# Design review: a minibinder against a bacterial acyl carrier protein dehydratase

An aromatic residue marked out this site: a target phenylalanine at the end of a strand whose backbone was available for pairing, next to a helical patch of valine and leucine. The target was a 3-hydroxymyristoyl/3-hydroxydecanoyl-(acyl carrier protein) dehydratase from Actinomycetes, possibly a single domain of it, and the binder was a miniprotein of 67 residues. Every structure and binding outcome described here was computed, and none was measured.

Target sequence: MTTMMLVPGFDRVVELVPGERAVAIRNIPATLPVFATHFARFPVLPGVLLLESMADLAKAALGDGHWRLRTVRGVRFRHFVGPGDQVEIRVEVTGRTDQTAQVRATARVEERVVATARGLALVAAEQPWEGTQ

Starting binder: QARVVDVTYDLDLDSPDFEEALIALMFQAGGMSYDELKSGDPEAQEYYESQVRAFERLFGRRFRRLR

Here is the predicted structure of the unmutated complex.
């Protein structure tokens, strides 16, 4: 399902099964502003940006409504991600009620798992979160 | 330093330990040096601020700065 779905923050949606799972691709351009401040420390994508991608795709997989992240459990960063990498984010919904959701996430570059989150716990929000403050 | 990538982190906005866990994640998994930040190194301070802002976006909350 690659032709109809657009998910903000991703360059391509590989698979989206509403309420169940999603797979999407985020390219990591060398022009990301964060790389300007890591010049003394080999350019590396901060783990929080991988977490943000996982959470964003989880929200897309959940579909309707507005979801906010409350808990990240078992997050592990196994390998560096840098400029030019193509990151595949995969999420699976493992539980859902009207008010809560549990999602498992994995990030890969090529064949290598670079990050995992055993559980993202999200809660339903009454209004959209602005995110720019 | 080599053992940072083997560590598993939990962040729970509703836990009283959230700020401590966030700090541990930023410094240990995020590759930040506390000594560089304390020294006033501009690149370390800018990187720290960018990470805090990213966590603020992730959780939808403002967080207090260390310095």
């Amino acid at each position: 399902m690659t032709t109809m779905m657009l998910v903000p923050g991703f360059d391509r949606v590989v698979e989206l099964v509403p309420g169940e799972r999603a797979v999407a691709i985020r390219n990591i351009p060398a022009t990301l502003p964060v790389f300007a401040t890591h010049f003394a420390r080999f350019p590396v994508l901060p783990g929080v940006l991988l977490l943000e991608s996982m959470a964003d795709l989880a929200k897309a997989a959940l579909g309707d409504g507005h979801w906010r992240l409350r808990t990240v459990r078992g997050v592990r960063f196994r390998h560096f991600v840098g400029p030019g990498d193509q990151v595949e984010i995969r999420v699976e919904v493992t539980g859902r009620t009207d008010q809560t959701a549990q999602v498992r996430a994995t990030a890969r570059v090529e064949e290598r798992v670079v990050a995992t989150a055993r559980g993202l716990a999200l809660v339903a929000a009454e209004q959209p979160w602005e995110g720019t403050q | 330093q080599a053992r940072v990538v083997d560590v598993t982190y939990d962040l729970d906005l509703d836990s009283p330990d959230f700020e401590e866990a966030l700090i541990a994640l930023m410094f240990q998994a995020g590759g930040m040096s506390y000594d560089e930040l304390k020294s006033g190194d501009p690149e370390a301070q800018e990187y720290y601020e960018s990470q805090v802002r990213a966590f603020e976006r992730l959780f939808g909350r403002r967080f207090r700065r260390l310095r």

The phenylalanine was target Phe77, and Leu25 and Ala29 of the binder's first helix rested against it. Binder residues Tyr9 to Leu13 ran alongside the target strand, making backbone hydrogen bonds with Arg70, Val72, Gly74 and Val75. The binder's third helix crossed the target from Val34, over Val48 and Leu51, to Leu69. Salt bridges joined binder Asp14 to target Arg70 and binder Arg57 to target Glu52.

## The helices facing target Val34 and Phe77

The first mutant carried Y47F, which removed the hydroxyl from a third-helix tyrosine lying against target Val34, His38 and Pro46. It ranked about level with the starting design, which remained the running best. Phenylalanine touched the same three residues, and elsewhere binder Tyr9 gained contact with target Phe77. The ring appeared to do the packing, with little help from the hydroxyl.

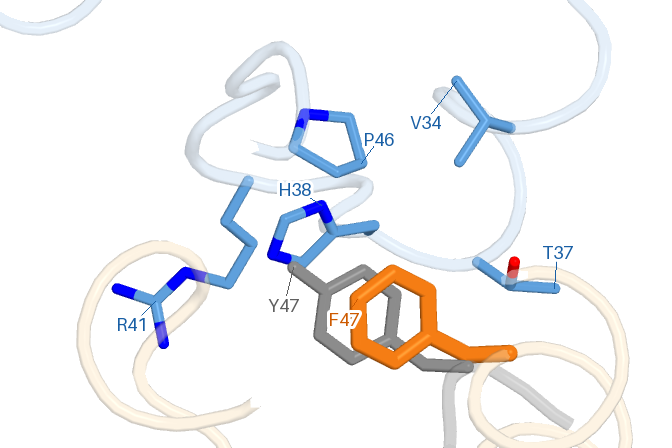
Y47F beside target Val34, His38 and Pro46, with the old side chain in gray, the new one in orange and target residues in blue. Each close-up shows one of several predicted models, with close polar atoms joined by dashes; the description keeps to bonds found in a majority of the models.

In the first helix, L25F put an aromatic ring in place of a leucine that had touched target Phe77. The modelled interface improved, and this mutant became the running best. Phe25 stayed against Phe77 and also reached target Gly47, Val48 and Leu51, while binder Arg3 and Tyr9 picked up contacts with target Phe80 and Phe77, respectively. The larger side chain probably filled a nonpolar space between the target's strand and helix that leucine had only partly occupied.

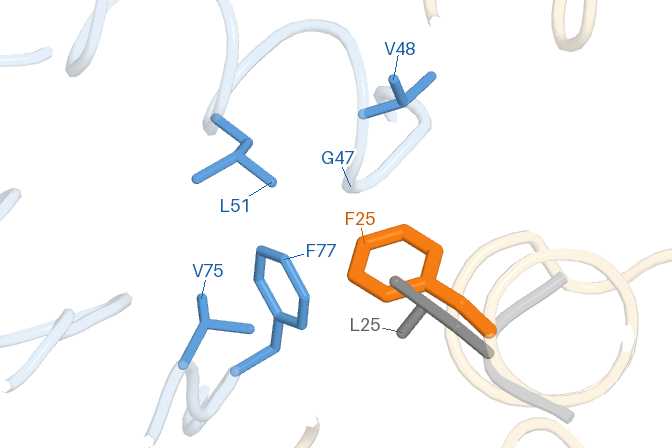
L25F among target Gly47, Val48, Leu51, Val75 and Phe77.

S50I replaced a small polar residue of the third helix that had only grazed target Val34. The substitution was expected to enhance affinity and was carried forward with L25F. Isoleucine settled against target Pro33 and Val34, plausibly covering hydrophobic surface that serine had left exposed. Hydrogen bonds also appeared between the backbones of binder Ala29 and target Gly47, and from binder Glu43 to the backbone of target His38. Glu43 took over the packing against that histidine from binder Tyr47.

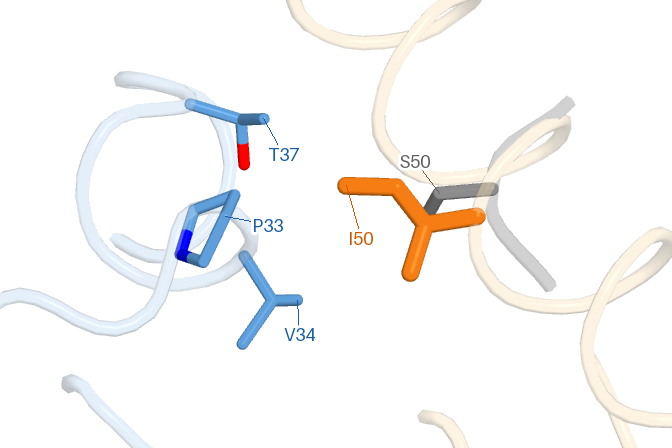
S50I with target Pro33, Val34 and Thr37.

E43N then shortened and neutralized that glutamate, which lay against target Thr37 as well as His38. The change was predicted to be tolerated, but it offered no advantage and was not kept. Asparagine retained only the Thr37 contact, which suggested that the new hydrogen bond to His38 contributed little.

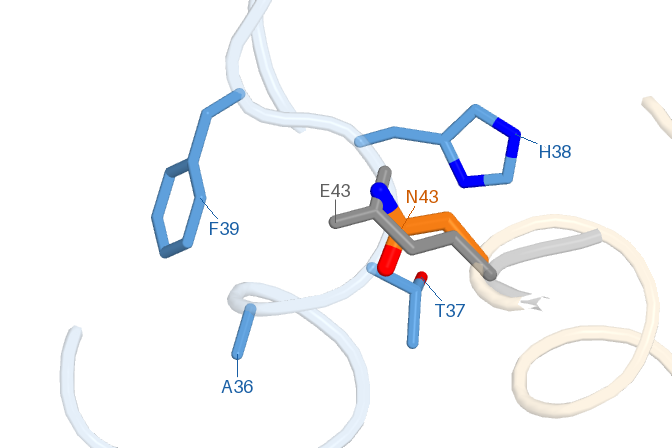
E43N near the target loop from Ala36 to Phe39.

## The end of the third helix

E56N made the same exchange farther along the helix, at a glutamate that leaned on target Trp129. This mutant ranked far worse than the running best. Asn56 found no lasting partner on the target, and the backbone hydrogen bond between binder Ala29 and target Gly47 disappeared. Losing the tryptophan contact may have mattered, and asparagine, a poor helix former, may also have unsettled this part of the helix. A single variant could not separate those explanations.

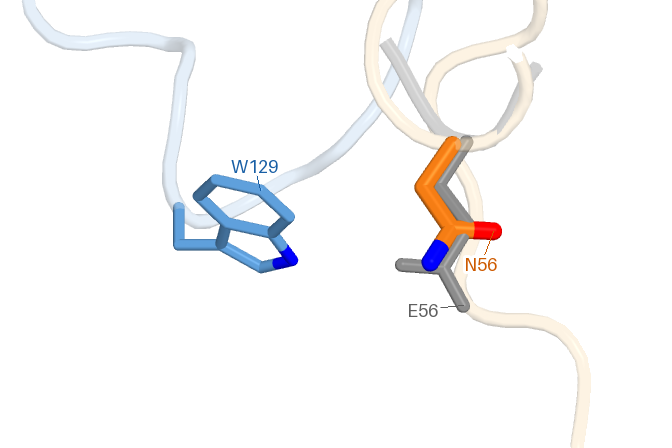
E56N next to target Trp129.

Binder Leu58 sat against target Leu51, Glu52 and Leu69 and shared a backbone hydrogen bond with the last of these; L58T exchanged it for a shorter, branched, more polar residue. Predicted affinity was essentially unchanged, and leucine stayed. Threonine made only glancing contact with those residues and with target Ala55 and Lys59. Its neighbours may have compensated, since binder Arg57 gained packing against target Glu52 and binder Phe59 against target Val72.

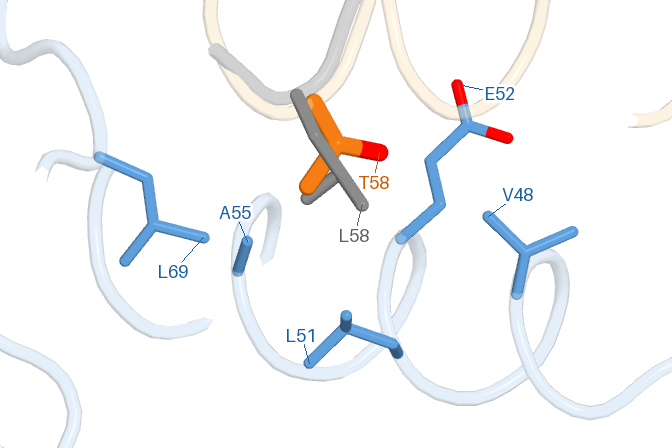
L58T facing target Val48, Leu51, Glu52, Ala55 and Leu69.

At the adjacent position, F59Q introduced a flexible amide where a ring had rested on target Leu69 and Arg70. The result was expected to be a much weaker binder and was discarded. Glutamine merely brushed target Arg68. Binder Asp12 and Ala29 lost their hydrogen bonds to target Thr71 and Gly47, and binder Phe25 lost touch with target Leu51. New contacts, including a salt bridge from binder Asp14 to target Arg68, did not make up the difference. Such scattered changes suggested that the ring had helped seat the whole binder.

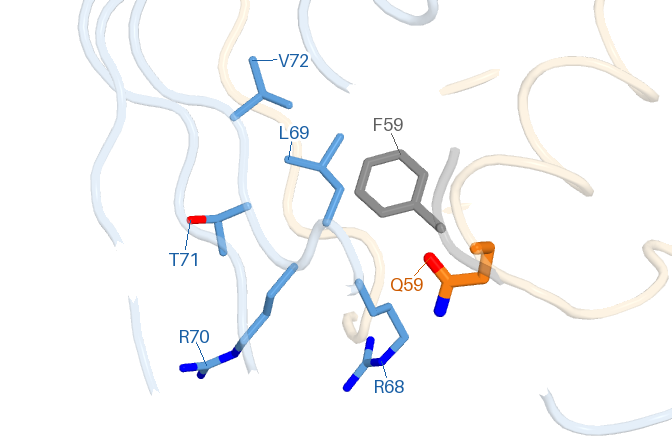
F59Q alongside the target strand from Arg68 to Val72.

## Around target Gly47 and Arg68

A29S added a hydroxyl to the first-helix alanine that touched target Phe77 and bonded through its backbone to target Gly47. It was predicted to be advantageous, and the running best now carried L25F, A29S and S50I. Serine kept both interactions, while binder Tyr9 lost its packing against target Val75. A small polar group was evidently accommodated, but the contacts did not explain the gain.

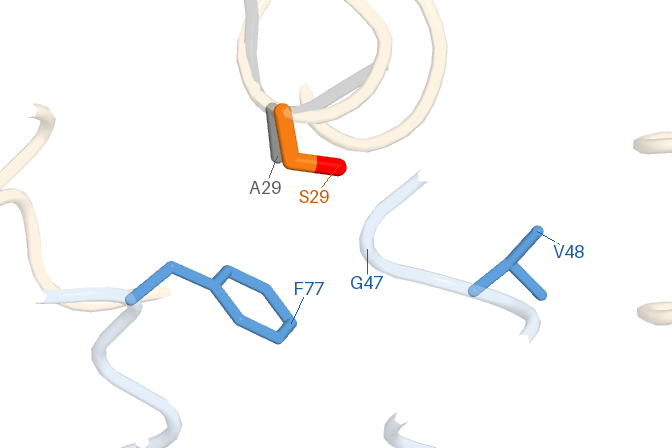
A29S with target Gly47, Val48 and Phe77.

In the loop after the third helix, G60E placed an acidic side chain on a glycine that had made only faint contact with target Arg68 and Trp129. The modelled interface deteriorated, so glycine was retained. Glu60 did form a salt bridge with target Lys59, a hydrogen bond to His66 and packing against Arg68. However, binder Leu58 lost its backbone bond to target Leu69, binder Leu11 its packing against target Val72, and binder Asp6 its salt bridge with target Arg76. Glycine at a helix end often adopts a backbone shape that other residues resist, and disturbing it may have cost more than the new contacts returned.

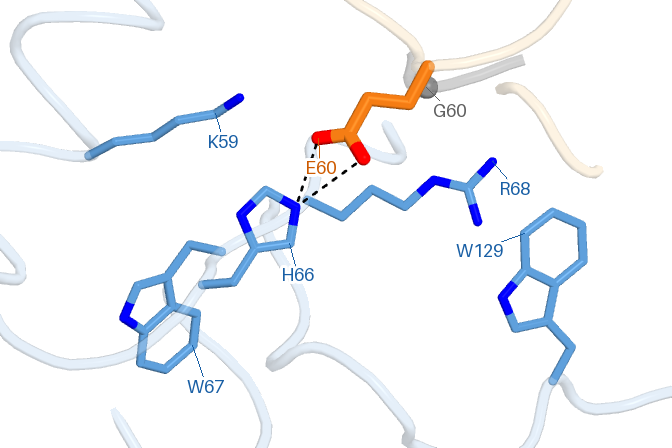
G60E amid target Lys59, His66, Trp67, Arg68 and Trp129.

## The margins of the interface

R53E reversed the charge of a third-helix arginine with no persistent target contact. The ranking hardly moved, and the running best stood. Glutamate did not engage the target either, so the sign of the charge here seemed unimportant.

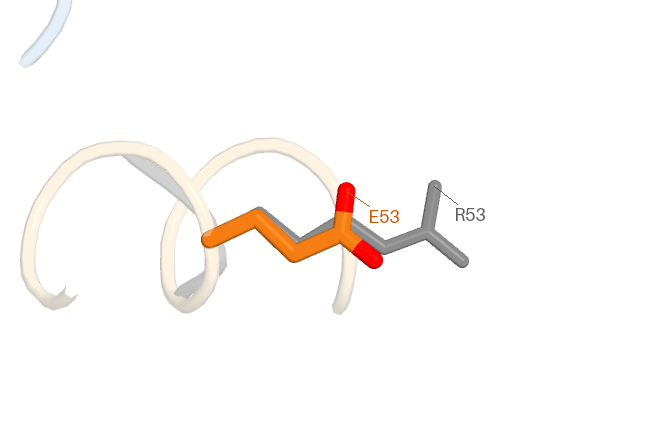
R53E on the binder, with no target residue close enough to be drawn.

Near the amino terminus, A2P put a rigid proline in place of a loop alanine that had no steady partner on the target. It was expected neither to enhance nor to reduce affinity, and was left out. Proline likewise made no steady contact, and this close to the chain end it presumably had little structure to disturb.

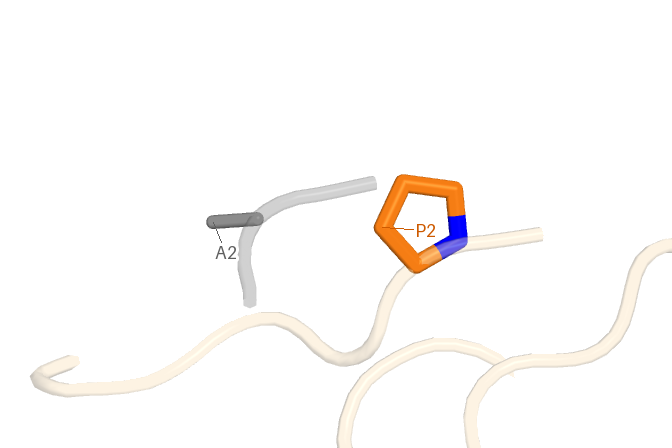
A2P, with the old binder laid onto the new pose and no target residue near enough to show.

M26L exchanged one hydrophobic residue for another in the first helix, where methionine had lacked any regular contact with the target. This mutant ranked alongside the running best and did not replace it. Leucine gained no contact, and since both residues suit a helix, the swap probably left neighbouring Phe25 well supported.

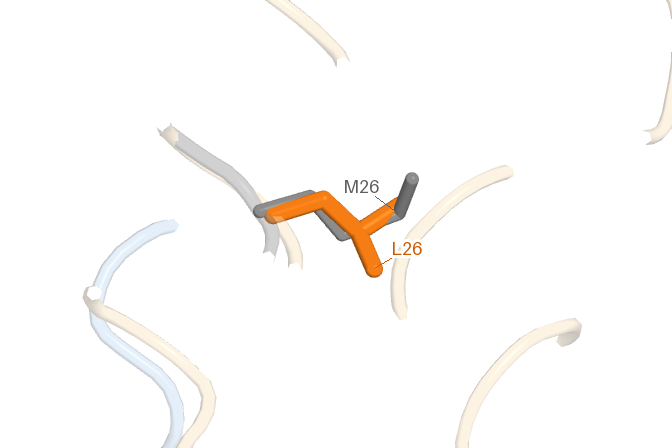
M26L on the binder, with no target residue within drawing range.

## The target surface at Pro46 and Gly47

S29L returned to position 29, putting a bulky nonpolar side chain where serine touched target Phe77 and made the backbone bond to Gly47. The substitution was expected to reduce affinity, and Ser29 stayed. Leucine still reached Phe77, but the Gly47 bond was gone, although binder Val7 gained a backbone bond to target Phe77 and binder Tyr9 regained packing against target Val75. Alanine and serine had both allowed the Gly47 bond, so leucine's size probably kept the helix from approaching as closely.

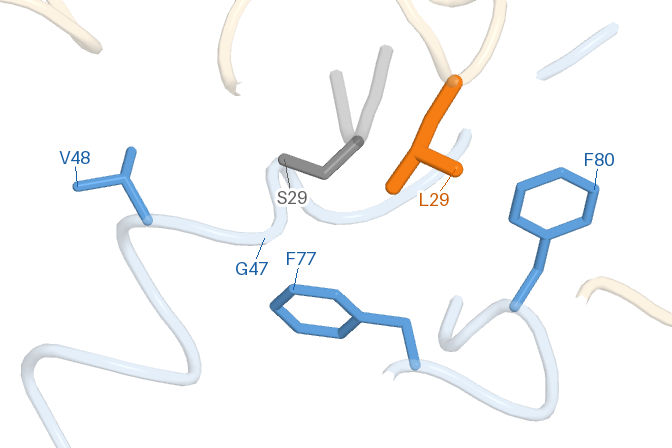
S29L near target Gly47, Val48, Phe77 and Phe80.

Y47F was tried again, now in a binder whose Tyr47 lay against target Val34, Phe39 and Pro46. Once more it was predicted to be tolerated without benefit, and tyrosine was kept. Phenylalanine preserved those contacts and added target Thr37, while binder Val5 reached target His79. The hydroxyl thus appeared dispensable in both backgrounds.

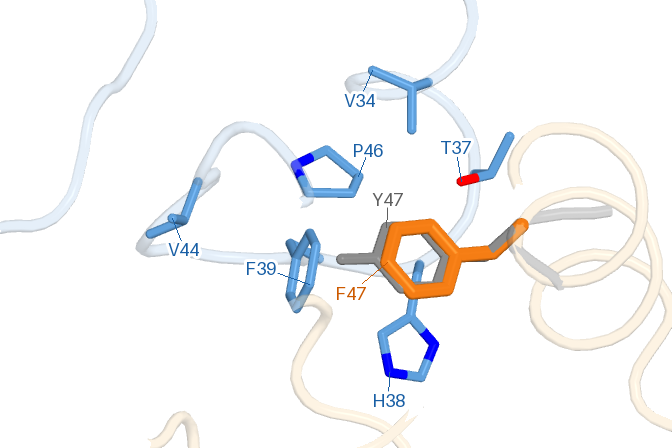
Y47F with target Val34, Thr37, His38, Phe39, Val44 and Pro46.

## The paired strand and target Trp129

L11V shortened a binder strand residue that met target Val72 through both side-chain packing and a backbone hydrogen bond. The mutant ranked worse and was dropped. Valine preserved both interactions, and binder Tyr9 gained packing against target Val75, but binder Arg3 and Met32 lost their contacts with target Phe80 and Phe39. Although valine generally suits strands, its shorter reach may have altered how the binder sat. The local contacts alone did not account for the decline.

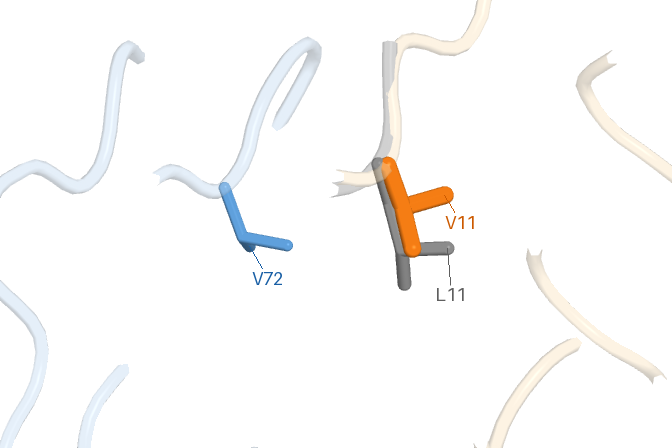
L11V opposite target Val72.

R61Q removed the positive charge from a loop arginine that skimmed target Trp129. The modelled interface was about as good as before, and the substitution was not adopted. Glutamine touched the tryptophan just as lightly, consistent with a position that contributed little.

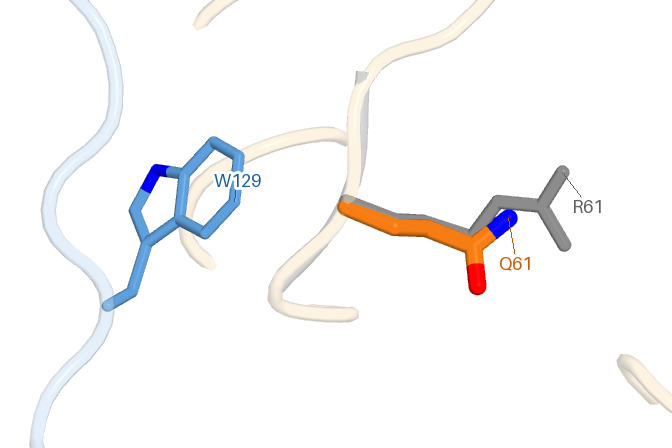
R61Q beside target Trp129.

## The whole interface

The best design overall combined L25F, A29S and S50I. It ranked far better than the starting binder, and its interface was predicted with confidence.

Final binder: QARVVDVTYDLDLDSPDFEEALIAFMFQSGGMSYDELKSGDPEAQEYYEIQVRAFERLFGRRFRRLR

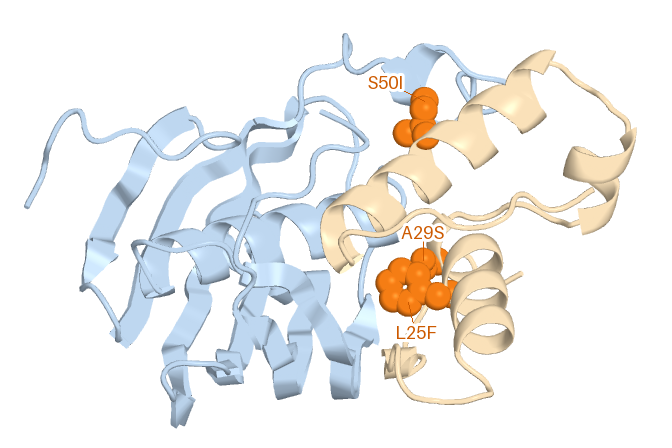
The final complex, with the target in pale blue, the binder in pale orange and the side chains that differ from the start as orange spheres.

The predictions favored a binder that paired its strand with the target backbone from Arg70 to Val75 and covered the adjoining hydrophobic surface with its helices. On the binder, they preferred a large aromatic residue at 25 to span target Phe77, Val48 and Leu51, a branched hydrophobic residue at 50 against target Val34, and a small residue at 29 beside target Gly47, where serine was the best of those tried. They also favored keeping binder Leu11, Glu56, Phe59 and Gly60. Either aromatic residue tried at 47 served equally well, and the substitutions at 2, 26, 43, 53, 58 and 61 made little difference. The salt bridges from binder Asp6, Asp14 and Arg57 to target Arg76, Arg70 and Glu52 were present in the final model but were never tested directly.

The changes predicted to be most damaging were glutamine for the ring at 59 and asparagine at 56, followed by leucine at 29, glutamate at 60 and valine at 11. Each came with a loss of contacts elsewhere or of a backbone bond at its own position, so the predictions favored adding contact only where the binder's close fit to the target was preserved.